Side-chain replacements in a minibinder against an Lrp/AsnC family regulator

The target was a transcriptional regulator of the Lrp/AsnC family from the TACK group of archaea, and the sequence used may represent a single domain of it. Its binding site combined a stretch of β-strand with the face of a helix and a few loop residues.

Target sequence: MLEAFIAVSVRPSSTTDLKRSFSANEKIKEVFYVTGEFDFLMKVEAANTFELAKIIEGLRSQEGVENTVTFIVLEKLK

The binder was a 69-residue miniprotein that met this site with its third strand and its helix.

Starting design: GREDLRVRTRRRVNPDGSVSVFVEVTDPAGESAYNEFRFLGSSAAVALRYAGEILPEAVDLAIDVFLQR

Predicted starting complex, target first:
Amino acid sequence: MLEAFIAVSVRPSSTTDLKRSFSANEKIKEVFYVTGEFDFLMKVEAANTFELAKIIEGLRSQEGVENTVTFIVLEKLK
Amino acid sequence: GREDLRVRTRRRVNPDGSVSVFVEVTDPAGESAYNEFRFLGSSAAVALRYAGEILPEAVDLAIDVFLQR
Repeated sequence: MLEAFIAVSVRPSSTTDLKRSFSANEKIKEVFYVTGEFDFLMKVEAANTFELAKIIEGLRSQEGVENTVTFIVLEKLK
Repeated sequence: GREDLRVRTRRRVNPDGSVSVFVEVTDPAGESAYNEFRFLGSSAAVALRYAGEILPEAVDLAIDVFLQR
């Protein structure tokens, strides 16, 4: 089981559509509209790297998504 | 296929001490994509060590992301 956090930046004009799309995506465990360098922060889990790649590519292919940064979870402390 | 892809990696120590790994995958037609992975540690040296330990997985992920385009 692989866990990752994905930070996403989006074109401002796409924010409303992307909020709806991300909220409806059942592959994303949690998604937050945040302040700071990125617009969204989300937690994802996958059985293996192939499945994690599908989630990442799915995000990157959406209209208005400008960039993603992946934080691979090394250890869950709590 | 995978054997036709060129992979380039680059590491950057960020101003805040974190380390980014950029993995660029390019196909024979010249289409390419970047994926950024970011690592944190108690120091830049620790973050660089983490980046090195996970680099094979980051490369595999970046290739899979590209192939699923």

All structures and outcomes described here were computed rather than measured, and real binding may differ. Each variant was made from the best design so far, called the reference, and compared with it.

The first variant carried N to E at position 35, on the binder's strand, where the asparagine only grazed target I56 and R60. This replacement tended to leave predicted binding alone. The glutamate formed a salt bridge with target R60, but such a pair may gain little over keeping both charges in water. The starting design remained the reference.

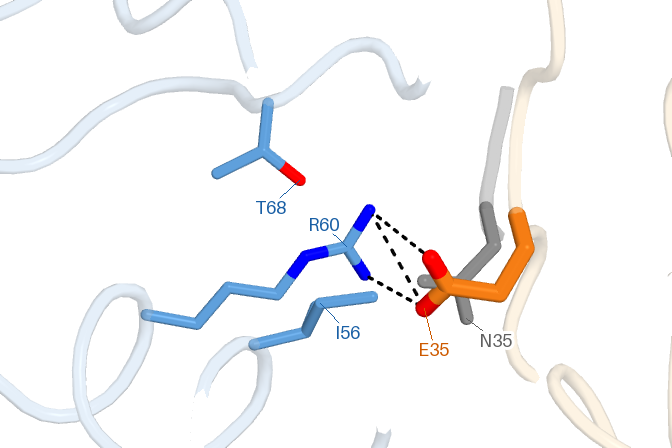
N to E at binder position 35, with the old side chain in gray, the new one in orange, and target I56, R60 and T68 in blue. Here and below, any dashes link polar atoms that lie close in one sampled model; the text goes by what most predictions agree on, which may be fewer bonds.

The next replacement was E to D at position 36. Binder E36 lay against target V69 and shared a backbone hydrogen bond with target T70. Against the reference, the prediction came out worse. The variant could not be placed reliably on the target and was set aside. Aspartate is shorter than glutamate and less suited to β-strands, which may have unsettled the pairing.

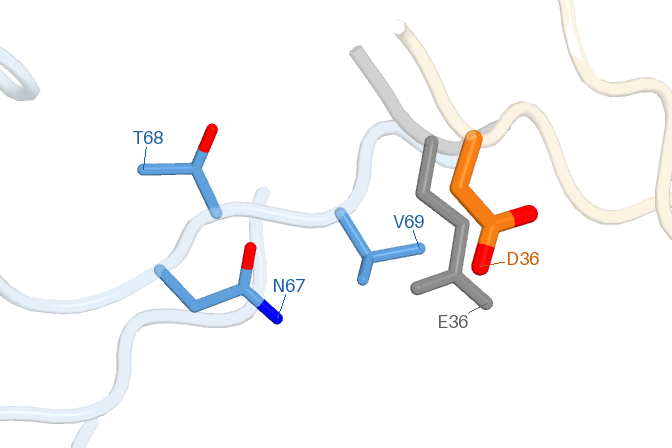
E to D at binder position 36, with target N67, T68 and V69.

One variant combined F to P at position 37, L to F at position 61 and V to I at position 65. In the binder's strand, F37 rested on target T70 and I72. In its helix, L61 touched target T49, L52 and A53, and V65 touched target A53, I56 and E57. The binder bearing these replacements was predicted to hold the target far less well than the reference. No dependable arrangement of the complex emerged. Proline lacks an amide hydrogen and distorts strands, making it a plausible cause, but its effect was not separated from the others.

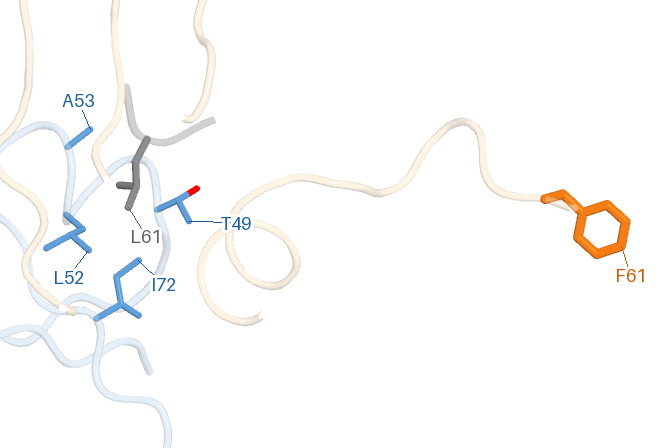
L to F at binder position 61, laid onto the reference pose, with target T49, L52, A53 and I72.

Another combined R to N at position 38, L to Y at position 61 and Q to W at position 68. Binder R38 formed a salt bridge with target E37, touched target V69 and F71, and paired with the backbone of target T70. Binder L61 sat on target T49, L52 and A53, while binder Q68 touched target F50, A53, K54 and E57 and hydrogen-bonded to the backbone of that helix. Relative to the reference, these changes made a far poorer predicted binder. Its position on the target was uncertain. Loss of the salt bridge and crowding by the larger rings could each have contributed.

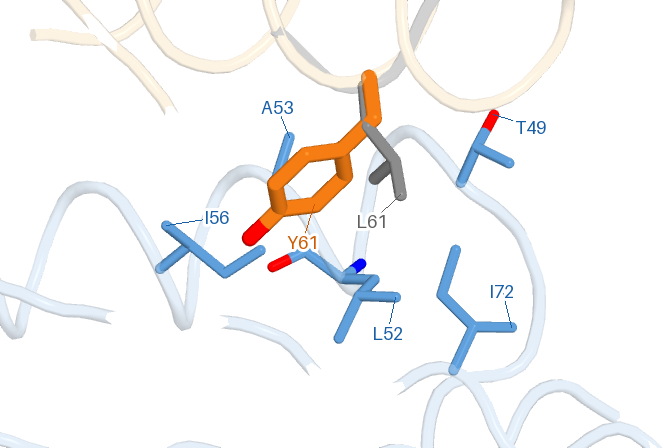
L to Y at binder position 61, laid onto the reference pose, with target T49, L52, A53, I56 and I72.

R to Q at position 38 was then joined with L to P at position 61 and V to A at position 65. These altered the arginine paired with target E37 and two nonpolar side chains flanking target A53. For this variant, expected binding deteriorated sharply. Again there was no trustworthy pose to inspect. Glutamine carries no charge, proline disrupts helices and alanine covers less surface than valine, so any of the three might have done harm.

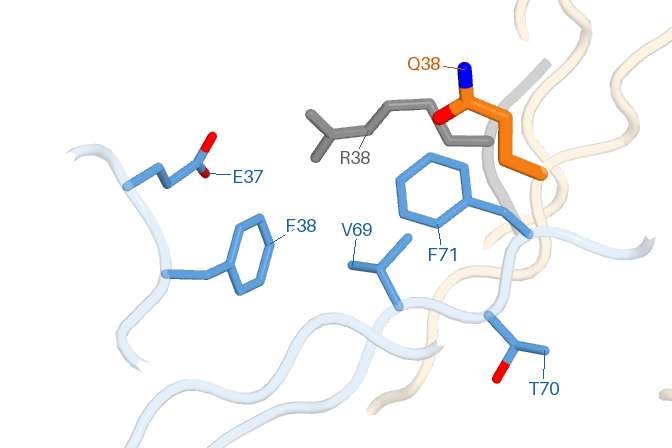
R to Q at binder position 38, with target E37, F38, V69, T70 and F71.

L to I at position 61 was made alone, at the leucine that touched target T49, L52 and A53. Computed binding was greatly improved, and the variant became the reference. Isoleucine touched the same target residues. Elsewhere, binder E57 came against target T49, while binder Q68 lost its contact with target A53 and its hydrogen bonds to the backbone of target F50 and K54. These shifts did not explain so large a gain. Isoleucine branches closer to the backbone than leucine does, and that shape may have fitted the target helix more closely.

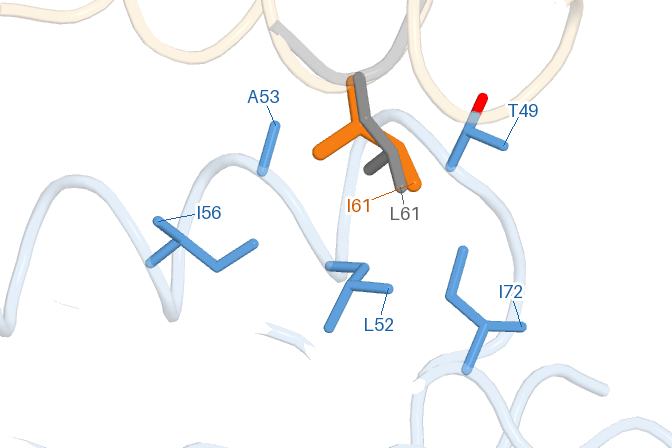
L to I at binder position 61, with target T49, L52, A53, I56 and I72.

Next came R to Y at position 69, the binder's terminal residue, which lay against target E57. This replacement tended to worsen predicted binding and was not kept. The tyrosine scarcely reached target E57. A long, positively charged side chain was probably a better neighbor for that glutamate than a neutral ring.

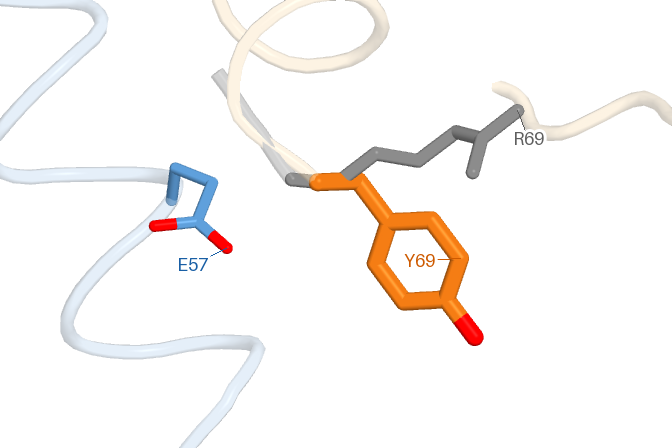
R to Y at binder position 69, with target E57.

V to F at position 65 changed the helix residue that touched target A53, I56 and E57. The computed comparison favored the variant, which became the reference. The ring lay on target I56, E57 and R60, no longer touching A53. Binder N35 gained a hydrogen bond to target R60, binder D60 met target T49, and binder D64 bonded to the backbone of target F50, although binder Q68 lost touch with target E57. The gain may have come from the ring's longer reach, from these surrounding adjustments, or from both.

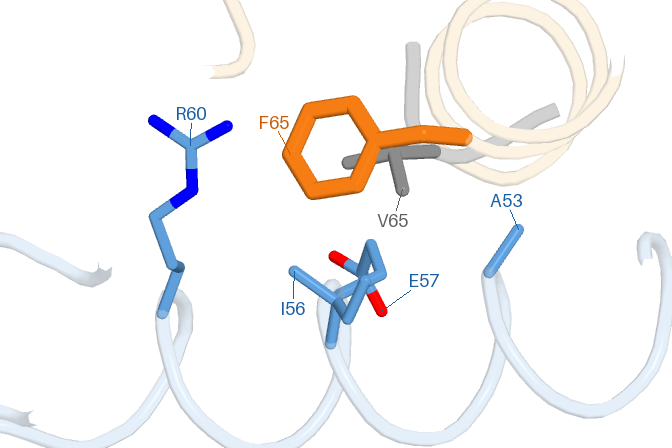
V to F at binder position 65, with target A53, I56, E57 and R60.

The following variant carried F to N at position 37, D to I at position 64 and F to I at position 65. Binder F37 covered target T70 and I72, binder D64 touched and hydrogen-bonded to target F50, and binder F65 covered target I56, E57 and R60. The binder bearing this set was expected to attach far more weakly than the reference. It had no reliable placement. Removing aromatic rings from both strand and helix may have cost too much nonpolar packing, though no single replacement could be blamed.

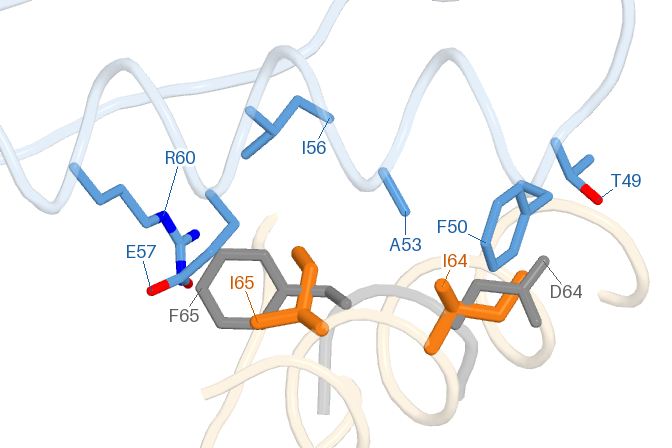
F to I at binder position 65 and D to I at position 64, with target T49, F50, A53, I56, E57 and R60.

E to D at position 36 was tried again, now with I61 and F65 in the binder. The glutamate still touched target V69 and paired with target T70. Relative to the reference, the replacement made a poorer binder in the model. This time the aspartate was seen to keep both interactions, so the contacts did not account for the loss. Its lower preference for strands would fit both results.

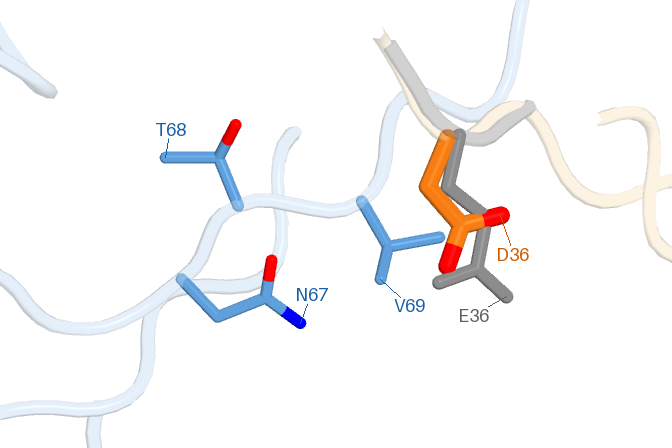
E to D at binder position 36, beside target N67, T68 and V69.

V to E at position 46 altered a helix residue that had no consistent contact with the target. For this variant, predicted binding stayed about the same, and the valine was retained. The glutamate made no lasting contact either, which suggested that the position lay outside the working interface.

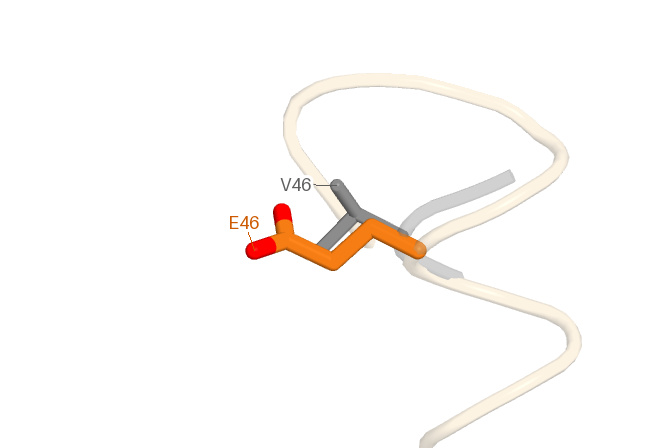
V to E at binder position 46, with no target residue near enough to be drawn.

F to Y at position 65 added a hydroxyl to the ring lying on target I56, E57 and R60. Modelled binding was essentially unchanged, and the reference stood. Tyrosine covered the same residues, so the ring presumably did the work while the hydroxyl added little.

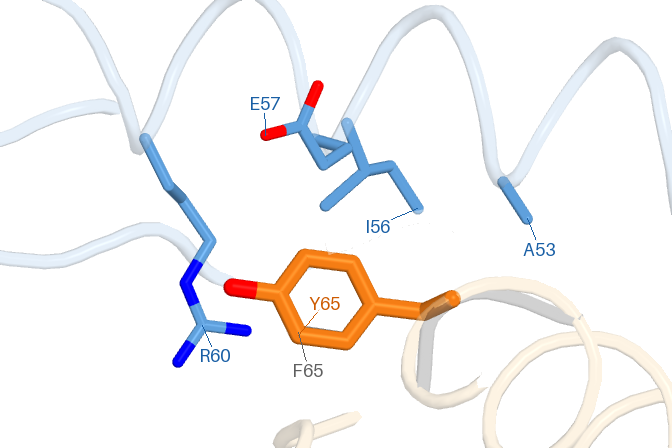
F to Y at binder position 65, with target A53, I56, E57 and R60.

D to E at position 64 lengthened the acidic side chain that touched target F50 and hydrogen-bonded to its backbone. The replacement tended to leave computed binding where it was, and it was not carried forward. Glutamate kept the packing but lost the hydrogen bond, suggesting that this bond was worth little.

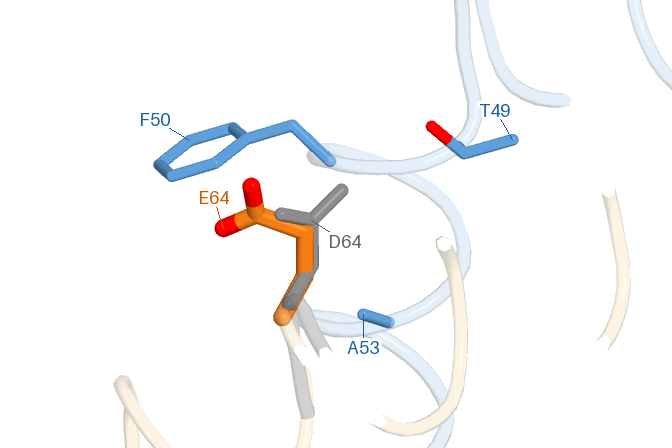
D to E at binder position 64, with target T49, F50 and A53.

D to L at position 64 put a nonpolar side chain in place of the same aspartate beside target F50. Variant and reference came out about equal in the prediction, so the aspartate stayed. Leucine touched target T49 and F50 without the hydrogen bond. Binder L40 also met target F71, and binder D60 hydrogen-bonded to target T49. Position 64 appeared tolerant of quite different chemistry, and added contacts did not necessarily mean a better design.

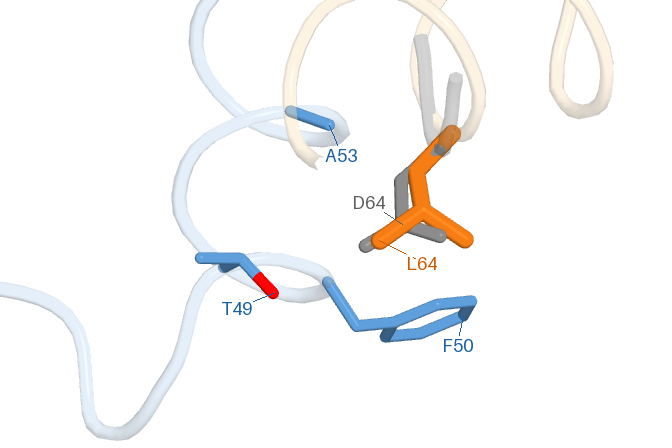
D to L at binder position 64, with target T49, F50 and A53.

F to R at position 65 exchanged the ring on target I56, E57 and R60 for a positively charged chain. The binder bearing it was predicted to stick far less well than the reference. Arginine touched target A53, I56, E57 and R60 and formed a salt bridge with E57, but it also brought its charge close to that of target R60. Binder Y34 and N35 both lost their hydrogen bonds to that residue. Repulsion, together with the cost of placing a charge over target I56, probably outweighed the salt bridge.

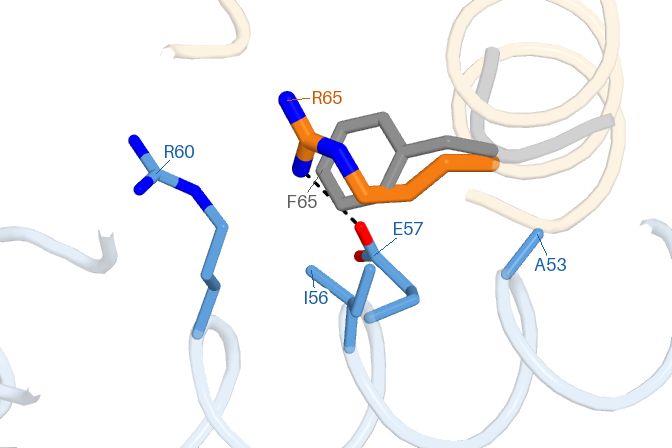
F to R at binder position 65, with target A53, I56, E57 and R60.

N to L at position 35, Y to R at position 50 and D to L at position 64 were made together. Binder N35 hydrogen-bonded to target R60, binder Y50 rested on target L74, and binder D64 engaged target F50. Relative to the reference, the result was a roughly equivalent predicted binder, and it was not adopted. Binder L35 touched target I56, binder R50 still reached target L74, and binder L64 touched target T49 and F50. Binder D60 gained a hydrogen bond to target T49, while binder Q68 lost one to target F50. The positions may all have been permissive, or gains and losses may have cancelled.

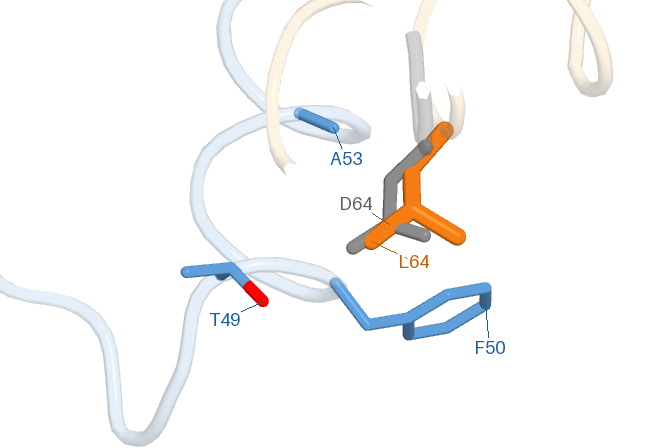
D to L at binder position 64, beside target T49, F50 and A53.

Q to L at position 68 changed a residue near the end of the binder's helix, which in the reference touched target F50 and K54 and hydrogen-bonded to the backbone of F50. For this variant, expected binding improved, and it became the reference. Leucine lay across target F50, A53, K54 and E57. The glutamine's hydrogen bond disappeared, as did the one from binder D64 to target F50. Nonpolar packing probably suited this patch better, since even lysine and glutamate offer hydrocarbon stems beneath their charged tips.

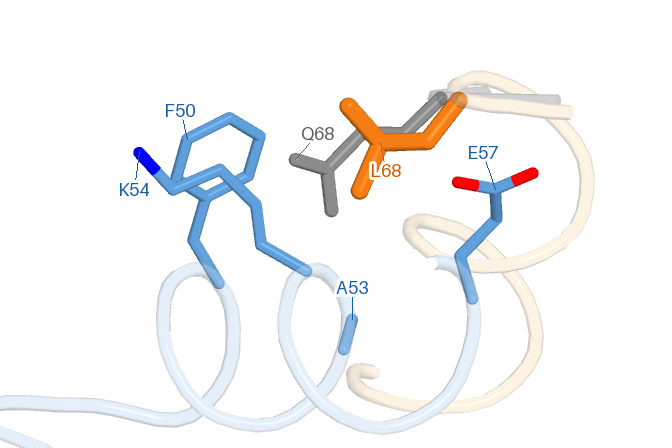
Q to L at binder position 68, with target F50, A53, K54 and E57.

Y to T at position 34 and F to T at position 39, both in the binder's strand, were combined with F to V at position 65. Binder Y34 hydrogen-bonded through its backbone to target R60, binder F39 had no regular target contact, and binder F65 covered target I56, E57 and R60. Computed binding was improved, and all three replacements were kept. Binder T34 preserved the backbone bond, T39 stayed clear of the target, and V65 returned to target A53, I56 and E57. Binder N35 lost its bond to target R60, and binder D60 left target T49. The contacts did not explain the gain. Threonine favors strands and may have helped, but no replacement was isolated, so the result did not show that valine had become preferable to phenylalanine.

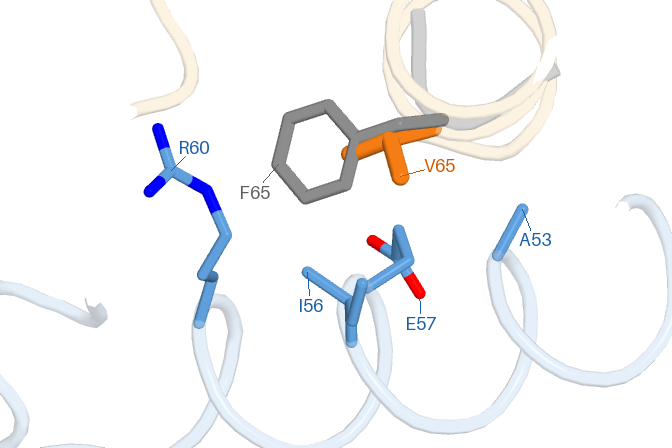
F to V at binder position 65, with target A53, I56, E57 and R60.

This variant was the best of the series and was predicted to bind far better than the starting design, with a confidently modelled interface. It differed from the start in carrying T34, T39, I61 and L68.

Final design: GREDLRVRTRRRVNPDGSVSVFVEVTDPAGESATNEFRTLGSSAAVALRYAGEILPEAVDIAIDVFLLR

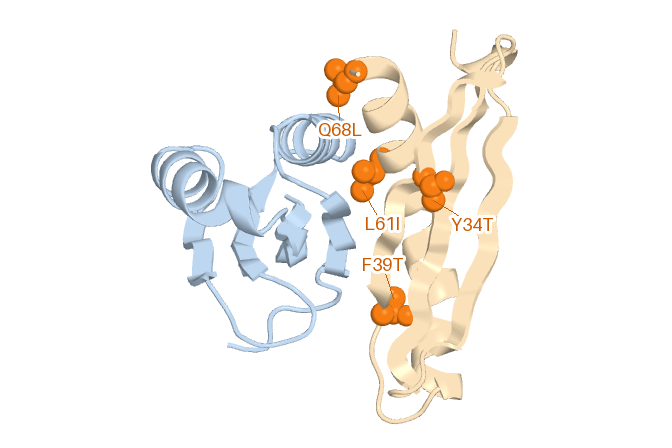
The whole final complex, with the target in pale blue, the binder in pale orange and the side chains that differ from the start as orange spheres.

Taken together, the predictions favored a binder that paired a strand with the target's strand and laid nonpolar side chains along its helix. In the binder's strand, E36 and R38 made the backbone bonds to target T70, F37 covered target I72, and R38 supplied a positive charge for target E37. Glutamate was preferred to aspartate at position 36. Every variant that replaced binder F37 or R38 fared far worse, although always in company with other changes. Threonines at positions 34 and 39 were favored only as part of a combination.

On the binder's helix, the predictions favored isoleucine at position 61 most clearly, along with leucine at 68 and an uncharged, largely nonpolar side chain at 65, where valine, phenylalanine and tyrosine each served in some setting. Just past the helix, arginine was preferred to tyrosine at 69. Binder positions 35, 46 and 64 tolerated the single replacements tried, as did position 50 within a combination. The predictions argued against a positive charge at position 65, next to target R60, and, less directly, against proline in the strand or helix and aromatic rings at position 61.